# Fitting a minibinder to a glyoxalase family protein

The starting design is a 73-residue helical minibinder that rests its second and third helices against a glyoxalase/bleomycin resistance/extradiol dioxygenase family protein from Thalassospira marina.

Target sequence: MAHIEHVALWTRDLSASAEFWQHYFGAQLSPVYSSQNRPGYQSIFVSLEKDTRIELMTGPWVHQIQEFEFEGWSHIAISLGSELAVNDKAVELARAGFDVKGPRHTGDGYYEAVFIAPGNILVEILV

Starting binder sequence: NYDPRTMTPGAKRAARREQQAEIDRYRRIAAGMPDSPKSEELRRRIRYAQEFVNVGNYWQASKILDAIAELLQ

A model of the two together, with the target as the first chain:
Amino acid sequence: MAHIEHVALWTRDLSASAEFWQHYFGAQLSPVYSSQNRPGYQSIFVSLEKDTRIELMTGPWVHQIQEFEFEGWSHIAISLGSELAVNDKAVELARAGFDVKGPRHTGDGYYEAVFIAPGNILVEILV
Amino acid sequence: NYDPRTMTPGAKRAARREQQAEIDRYRRIAAGMPDSPKSEELRRRIRYAQEFVNVGNYWQASKILDAIAELLQ
Repeated sequence: MAHIEHVALWTRDLSASAEFWQHYFGAQLSPVYSSQNRPGYQSIFVSLEKDTRIELMTGPWVHQIQEFEFEGWSHIAISLGSELAVNDKAVELARAGFDVKGPRHTGDGYYEAVFIAPGNILVEILV
Repeated sequence: NYDPRTMTPGAKRAARREQQAEIDRYRRIAAGMPDSPKSEELRRRIRYAQEFVNVGNYWQASKILDAIAELLQ
């Protein structure tokens, strides 16, 4: 049976991105993997409470940001389990300087807030 | 000021220079502080601001820089 084991995100500062997930979302971080076959490639896995992981990756070729709204990847969504948890996290992130939009009830039935994480990653936090 | 939909290339270059100078100043402040929860948070926010300047998200960088200024009050 198929399932998503992880999603992978490029970042120019691996340690800053990993620390963000650990600090704000309580993530467990894997050891740093450094590739022998791809000089300068490094990765860290970010584990939240569920099985699906985030892989953070860096390399010397990571230097170009994509246009806003393009064909392909858009965002990731992180469930926090309750409206209270979404509200509390949104306030915490806003106080740290992240530009949080919401929380709000969406037309398709979610309660969510949206922000941009380090690495310019669009993130939804939702119930 | 930082609306990416209306910023000219020159405005983007100016924003990058201004924000980088601000980040560099905050780094010097952080370097002179003893280790504490406050200095740890300051260093964390500086790294986030740097990441956003690096990718050209000057709006988000400006919000982090404002939060740094508030932390230091």

At the center, the binder's Y48 and F52 cover a hydrophobic patch formed by target F20, Y24, F98 and I116 through P118. Binder R44, R47 and E51 face a polar rim that includes target D13 and E19. From helix 3, W59, Q60 and I64 meet the target loop running from G97 to D99.

Every structure here is a prediction, and every binding outcome is computed from the modelled interface rather than measured. Each variant adds binder substitutions to the baseline, the best design so far, and is compared with it.

## The hydrophobic patch and its polar rim

R44T+E51R+V55D weakens predicted binding. R51 hydrogen bonds to target T11 and S17, and D55 forms a salt bridge with target R12. The short T44, however, gives up arginine's salt bridge to target E19 and its packing against H23. That loss may outweigh the new polar contacts, though the three effects cannot be separated.

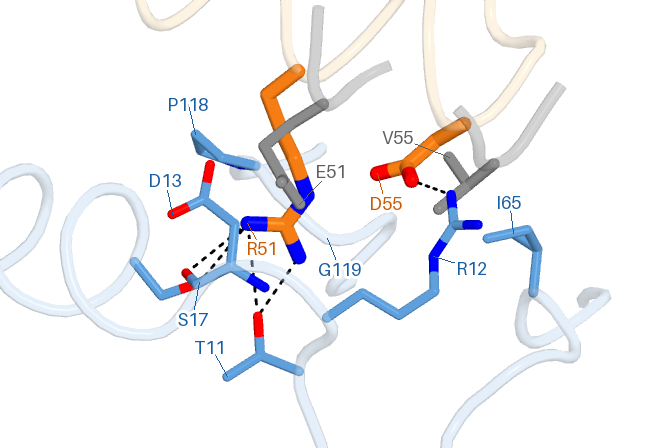
E51R and V55D near target T11, R12, D13 and S17, with old side chains in gray, new ones in orange and target residues in blue. Here and below, any dashes link polar atoms that lie close in one sampled model; the discussion ignores those that don't recur across predictions.

With Y48R+F52E+V55L, predicted binding is much weaker. Y48 and F52 both lie against target F98 and P118 in the baseline, whereas the variant cannot be placed reliably on the target. A likely reason is that two charged groups would have to shed water to occupy a greasy surface suited to aromatic rings.

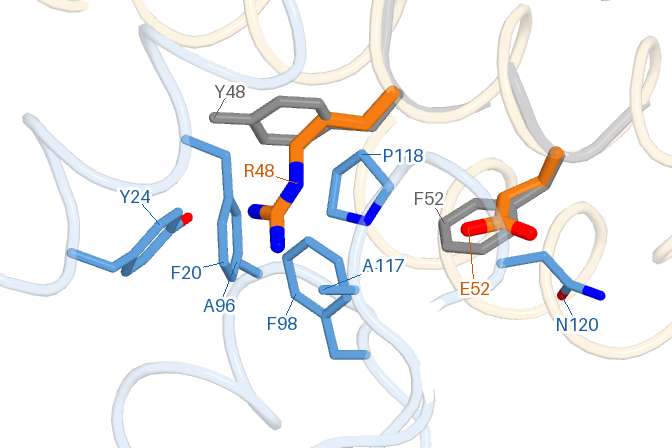
Y48R and F52E, overlaid on the earlier design's pose, beside target F20, Y24, F98 and P118.

V55S+W59R leaves predicted binding about the same, so the baseline stays. Serine replaces valine's packing against target I65 and N120 with a backbone hydrogen bond to N120. R59 makes a salt bridge to target D99, tryptophan's former partner, but also approaches the positive target K101. Binder K12 picks up a salt bridge with target E67. The gains and costs appear to cancel.

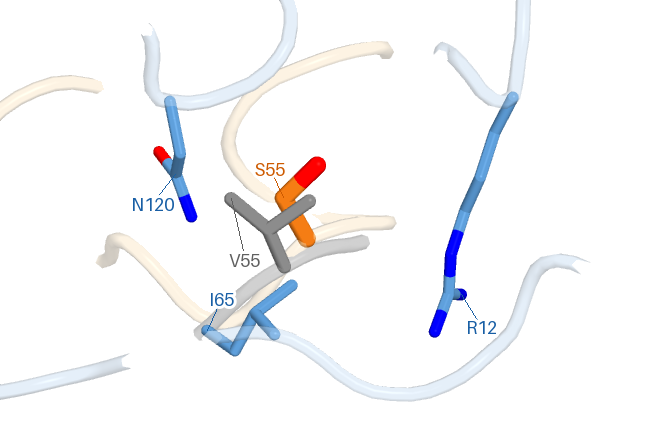
V55S beside target R12, I65 and N120.

Predicted binding is far weaker for R44I+R45I+K63E, which has no dependable bound arrangement. Isoleucine cannot reproduce R44's salt bridge with target E19, while R45 and K63 only graze the target to begin with. Removing three positive charges and adding a negative one may suit this surface poorly, given the target's acidic E19 and D99.

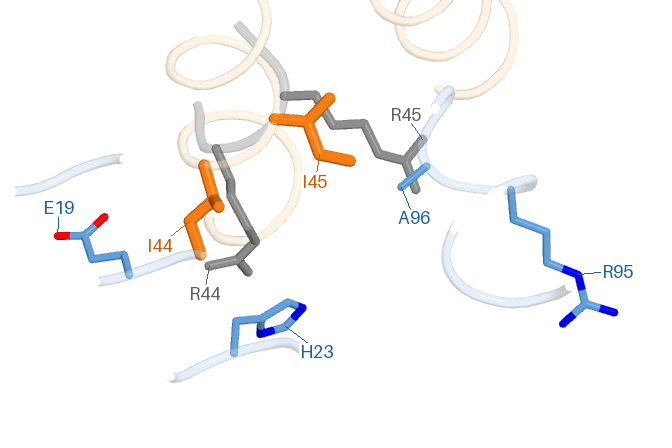
R44I and R45I with target E19, H23, R95 and A96.

R45G+R47V gives weaker predicted binding. V47 still touches target A16 but loses arginine's salt bridge to D13 and hydrogen bond to S15, which suggests that this rim rewards a long polar side chain. G45 makes no lasting target contact, and glycine's flexibility could also loosen helix 2.

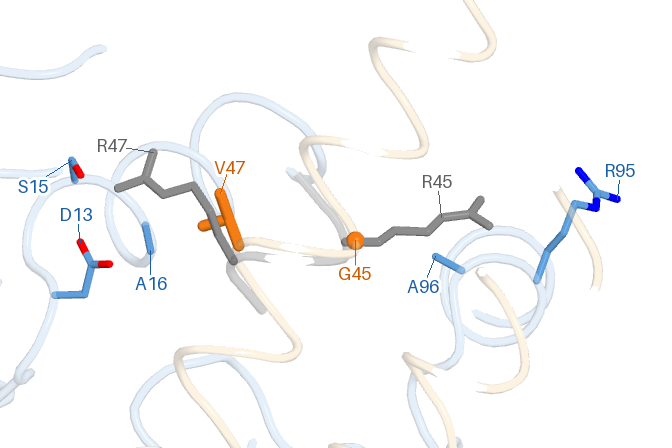
R47V and R45G near target D13, S15, A16 and A96.

V55S+K63G strengthens predicted binding and becomes the baseline. The new residues do little directly: S55 only brushes target R12 and I65, and G63 skims target G97. Nearby, binder I64 gains a backbone-to-backbone hydrogen bond with G97, while Q60 shifts from target G97 and F98 toward I116. Removing the lysine may let helix 3 settle differently against the loop, but neither substitution is tested alone.

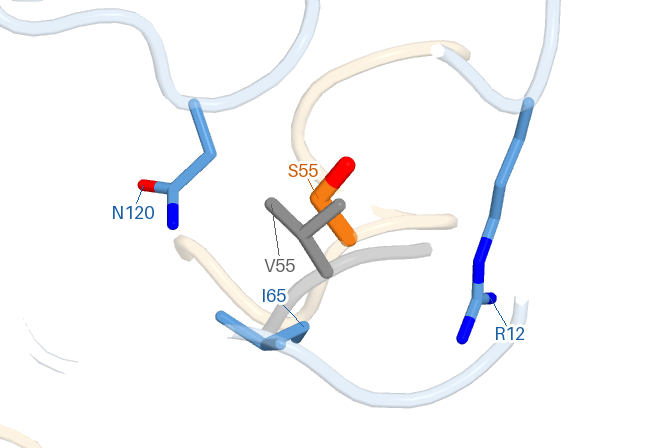
V55S among target R12, I65 and N120.

## Helix 2 and the target's P118 loop

For R44A+Y48A+E51D, predicted binding is much weaker, and no reliable pose emerges. In the baseline, R44 touches target H23, Y48 fills the hydrophobic patch and E51 reaches the backbone of target G119. All three replacements are shorter, and alanine at 48 would probably leave a hollow at the center of the interface.

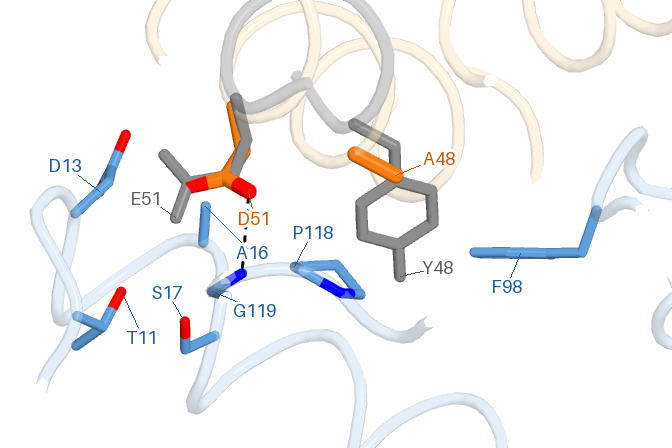
Y48A and E51D with target D13, F98, P118 and G119.

I46L+Y48F+E51Y makes predicted binding stronger, and all three substitutions carry forward. F48 keeps tyrosine's contacts with target F20, Y24, F98 and P118, so the hydroxyl seems dispensable. Y51 spreads across target R12, D13, P118 and G119, hydrogen bonding to T11 and to the backbones of R12 and G119. Since L46 has no steady contact with the target, the larger footprint at 51 is a plausible but unproven source of the gain.

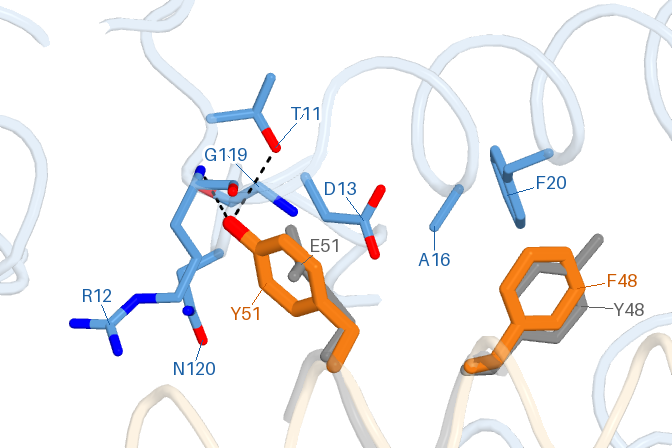
E51Y and Y48F beside target T11, R12, D13, F20 and G119.

## Around target A96 and the G97 loop

R45H+Q60F sharply weakens predicted binding. H45 engages target A96 more closely than arginine does, adding a hydrogen bond to its backbone. F60 lies against target D99 and I116 but cannot make glutamine's hydrogen bonds to the backbones of G97 and D99. Binder R44 also loses its salt bridge with target E19. Added packing seems a poor exchange for these polar links.

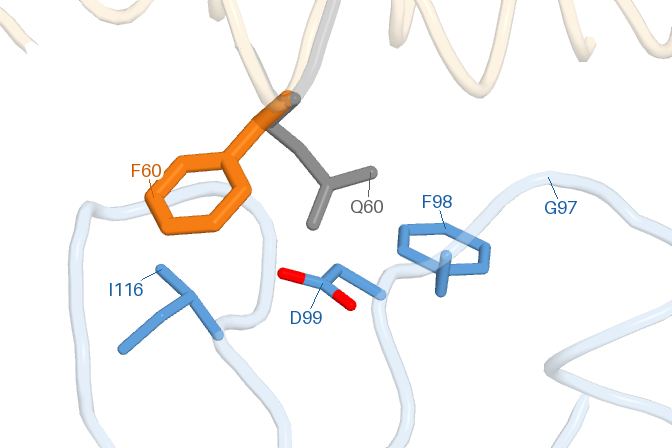
Q60F against target G97, F98, D99 and I116.

Predicted binding is essentially unchanged by S55E+N57Q+I64L, and the variant is not kept. L64 reproduces isoleucine's contacts with target G97 and F98. E55 gains a salt bridge to target R12, and Q57 adds contact with target I65 while retaining a hydrogen bond to N120. Binder Y51, however, lets go of target T11 and R12, perhaps offsetting those gains.

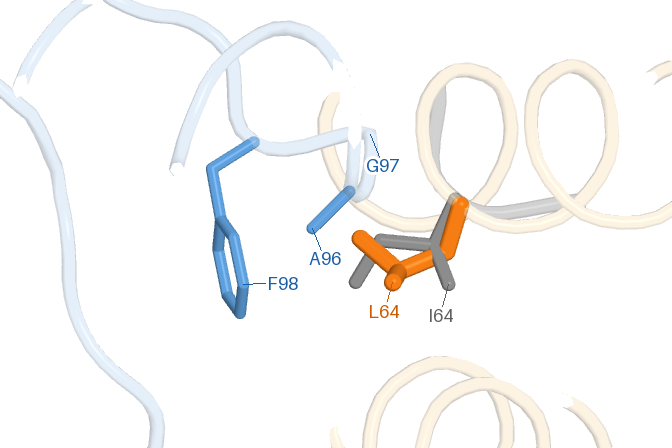
I64L next to target A96, G97 and F98.

A14K+K38E+R45L yields stronger predicted binding and is the new baseline. Leucine nestles against target A96, which arginine only grazes, and a nonpolar side chain is a sensible partner for alanine's methyl group. Positions 14 and 38 make no steady target contact, although their charges could act indirectly. Binder R44 loses its salt bridge with target E19 here too, so that bond seems not to be essential.

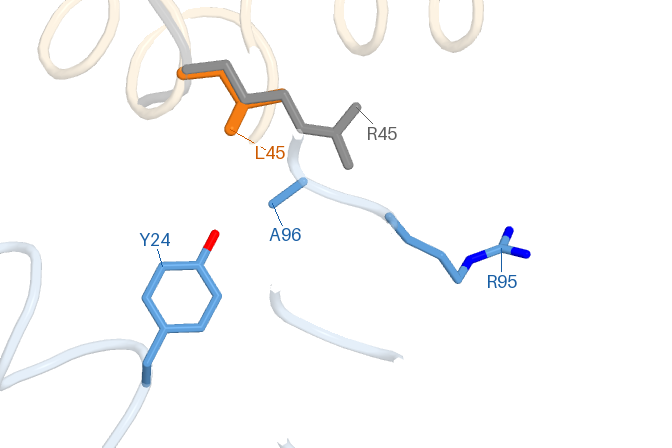
R45L near target Y24, R95 and A96.

## The rim from target R12 to H23

R44E+R47K makes predicted binding much weaker. K47 preserves the salt bridge to target E19 and adds a hydrogen bond to S15. E44 still contacts target H23 but puts a negative charge beside E19, making repulsion a reasonable suspect. Farther away, binder Q60 loses its hold on target G97 and F98.

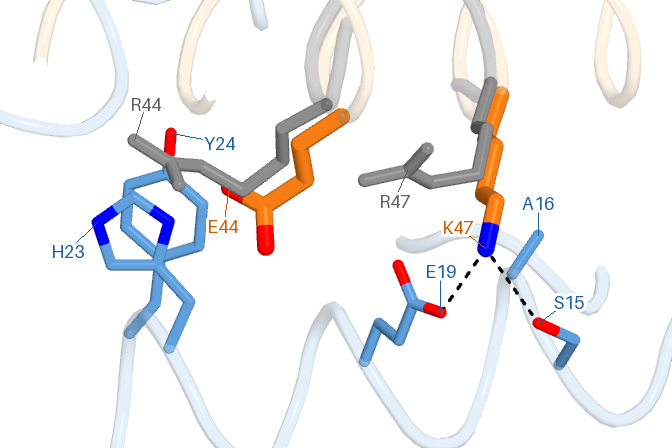
R44E and R47K facing target S15, E19 and H23.

With Y51S+S55Q+I64Y, predicted binding falls steeply, and the binder's placement becomes uncertain. Serine is too small to span target R12, P118 and G119 as Y51 does. Tyrosine at 64 may crowd target G97 and F98, where isoleucine fits, while Q55 lengthens a side chain that had only a glancing contact.

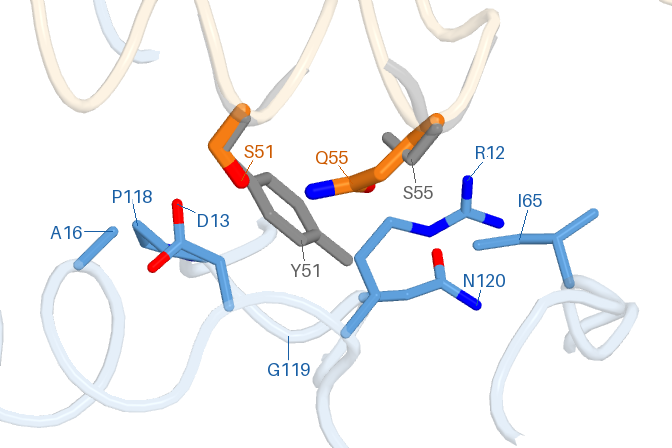
Y51S and S55Q, superimposed on the earlier design's pose, near target R12, I65, P118 and G119.

Predicted binding is far weaker with R47K+N57H+A67L. The new residues' contacts do not explain why: K47 keeps the salt bridge to target E19, H57 gains a hydrogen bond to target N120, and L67 touches target A96 as alanine does. The cost may lie elsewhere, since binder L45, Y51 and Q60 lose contacts with target A96, R12 and G97, respectively.

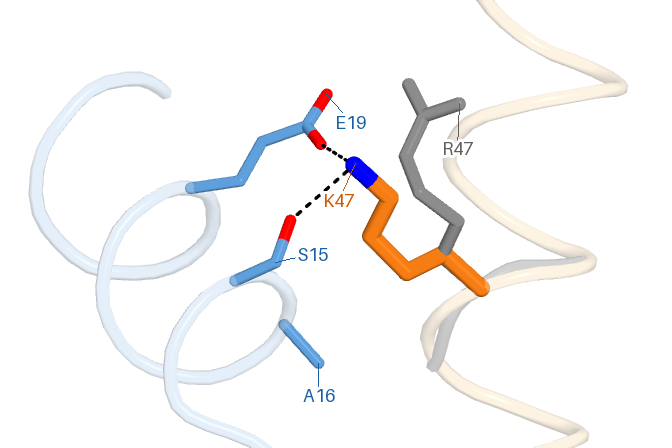
R47K beside target S15, A16 and E19.

## The binder's aromatic residues and helix 3

R44I+L45N+Y51F results in weaker predicted binding. I44 stays against target E19 and H23 without arginine's hydrogen bond, and N45 trades packing on target A96 for a hydrogen bond to Y24. F51 packs broadly but lacks the hydroxyl for tyrosine's bonds to the backbone of target G119 and N120. Binder Q60 also loses both its backbone partners, so the net loss of hydrogen bonding may be responsible.

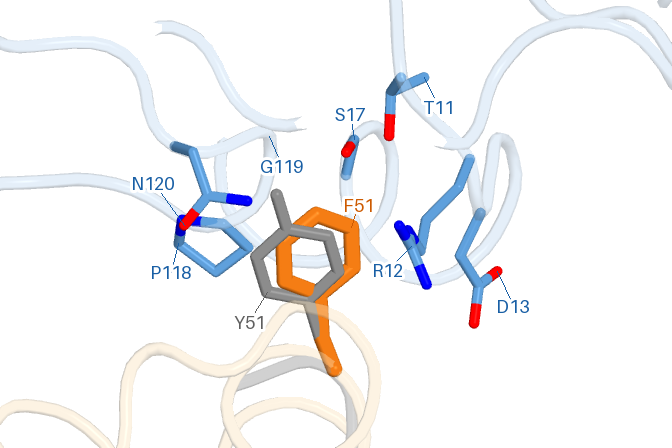
Y51F among target R12, D13, P118, G119 and N120.

R47Y+W59Y+Q60V greatly weakens predicted binding. Y59 contacts target D99 much as tryptophan does. Y47, though, replaces the salt bridge to target E19 with packing alone, and V60 touches target I116 instead of bonding to the backbone of G97 and D99. As with Q60F, a nonpolar residue may leave that loop's polar groups without a partner.

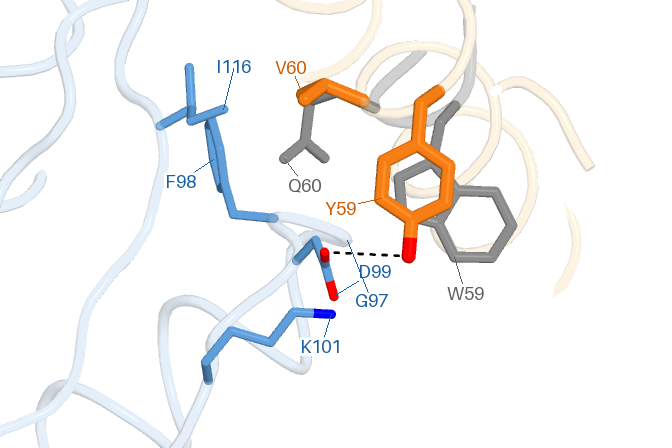
Q60V and W59Y with target G97, F98, D99 and I116.

For F48L+Y51F+S55H, predicted binding is much weaker. L48 reaches only target F98, giving up phenylalanine's contacts with F20, Y24 and P118. F51 again packs without hydrogen bonding, and H55 leans on target R12. Poorer coverage of the hydrophobic patch probably compounds the missing hydroxyl.

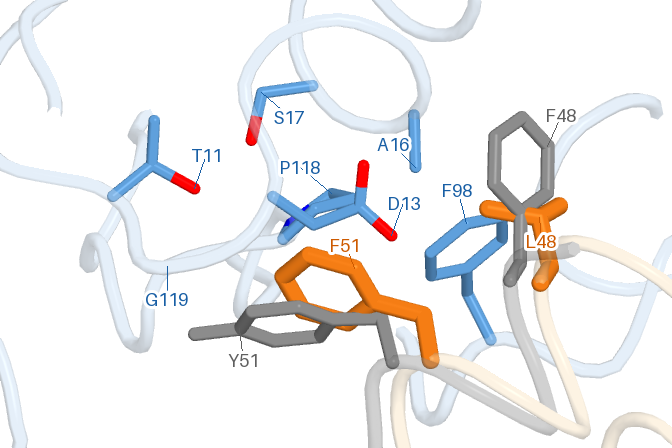
Y51F and F48L near target D13, A16, F98, P118 and G119.

## What the target's surface asks of a binder

The best design overall carries A14K+K38E+R45L+I46L+Y48F+E51Y+V55S+K63G, and its predicted binding is much stronger than the starting design's, with a confidently modelled interface.

Final binder sequence: NYDPRTMTPGAKRKARREQQAEIDRYRRIAAGMPDSPESEELRRLLRFAQYFVNSGNYWQASGILDAIAELLQ

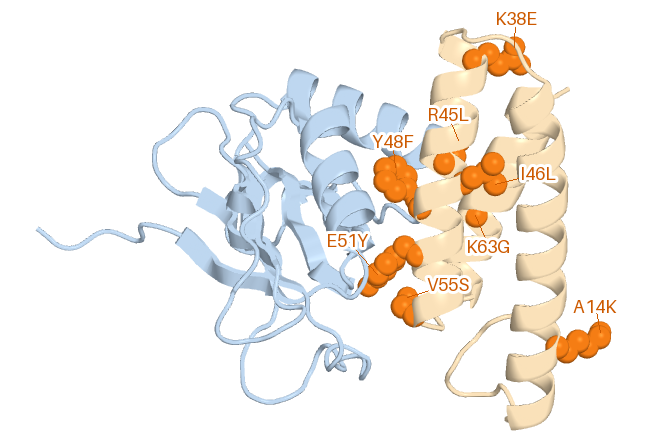
The whole final complex, with the target in pale blue, the binder in pale orange and side chains that differ from the start as orange spheres.

Because substitutions always come in groups, the preferences at single positions are inferences. The predictions favor an aromatic center, with binder F48 and F52 covering the patch around target F98 and P118. Beside it they favor tyrosine at 51, whose ring packs while its hydroxyl can reach the target backbone. Variants with a smaller or charged residue at 48, a charge at 52, or a replacement for Y51 all have weaker predicted binding.

Along helix 3, the predictions favor glutamine at 60 for hydrogen bonding to the backbone of target G97 and D99, with isoleucine or leucine at 64 against G97 and F98. Tryptophan or arginine at 59 can partner D99. The preferred design also has small residues at 55, 63 and 67, and leucine at 45 against target A96.

At the rim around target E19 and H23, the predictions favor arginine at binder positions 44 and 47. They argue against an acidic side chain beside E19, a nonpolar one at 60, and any extra contact at the edge that comes at the expense of the aromatic center or the hydrogen bonds to the target's backbone.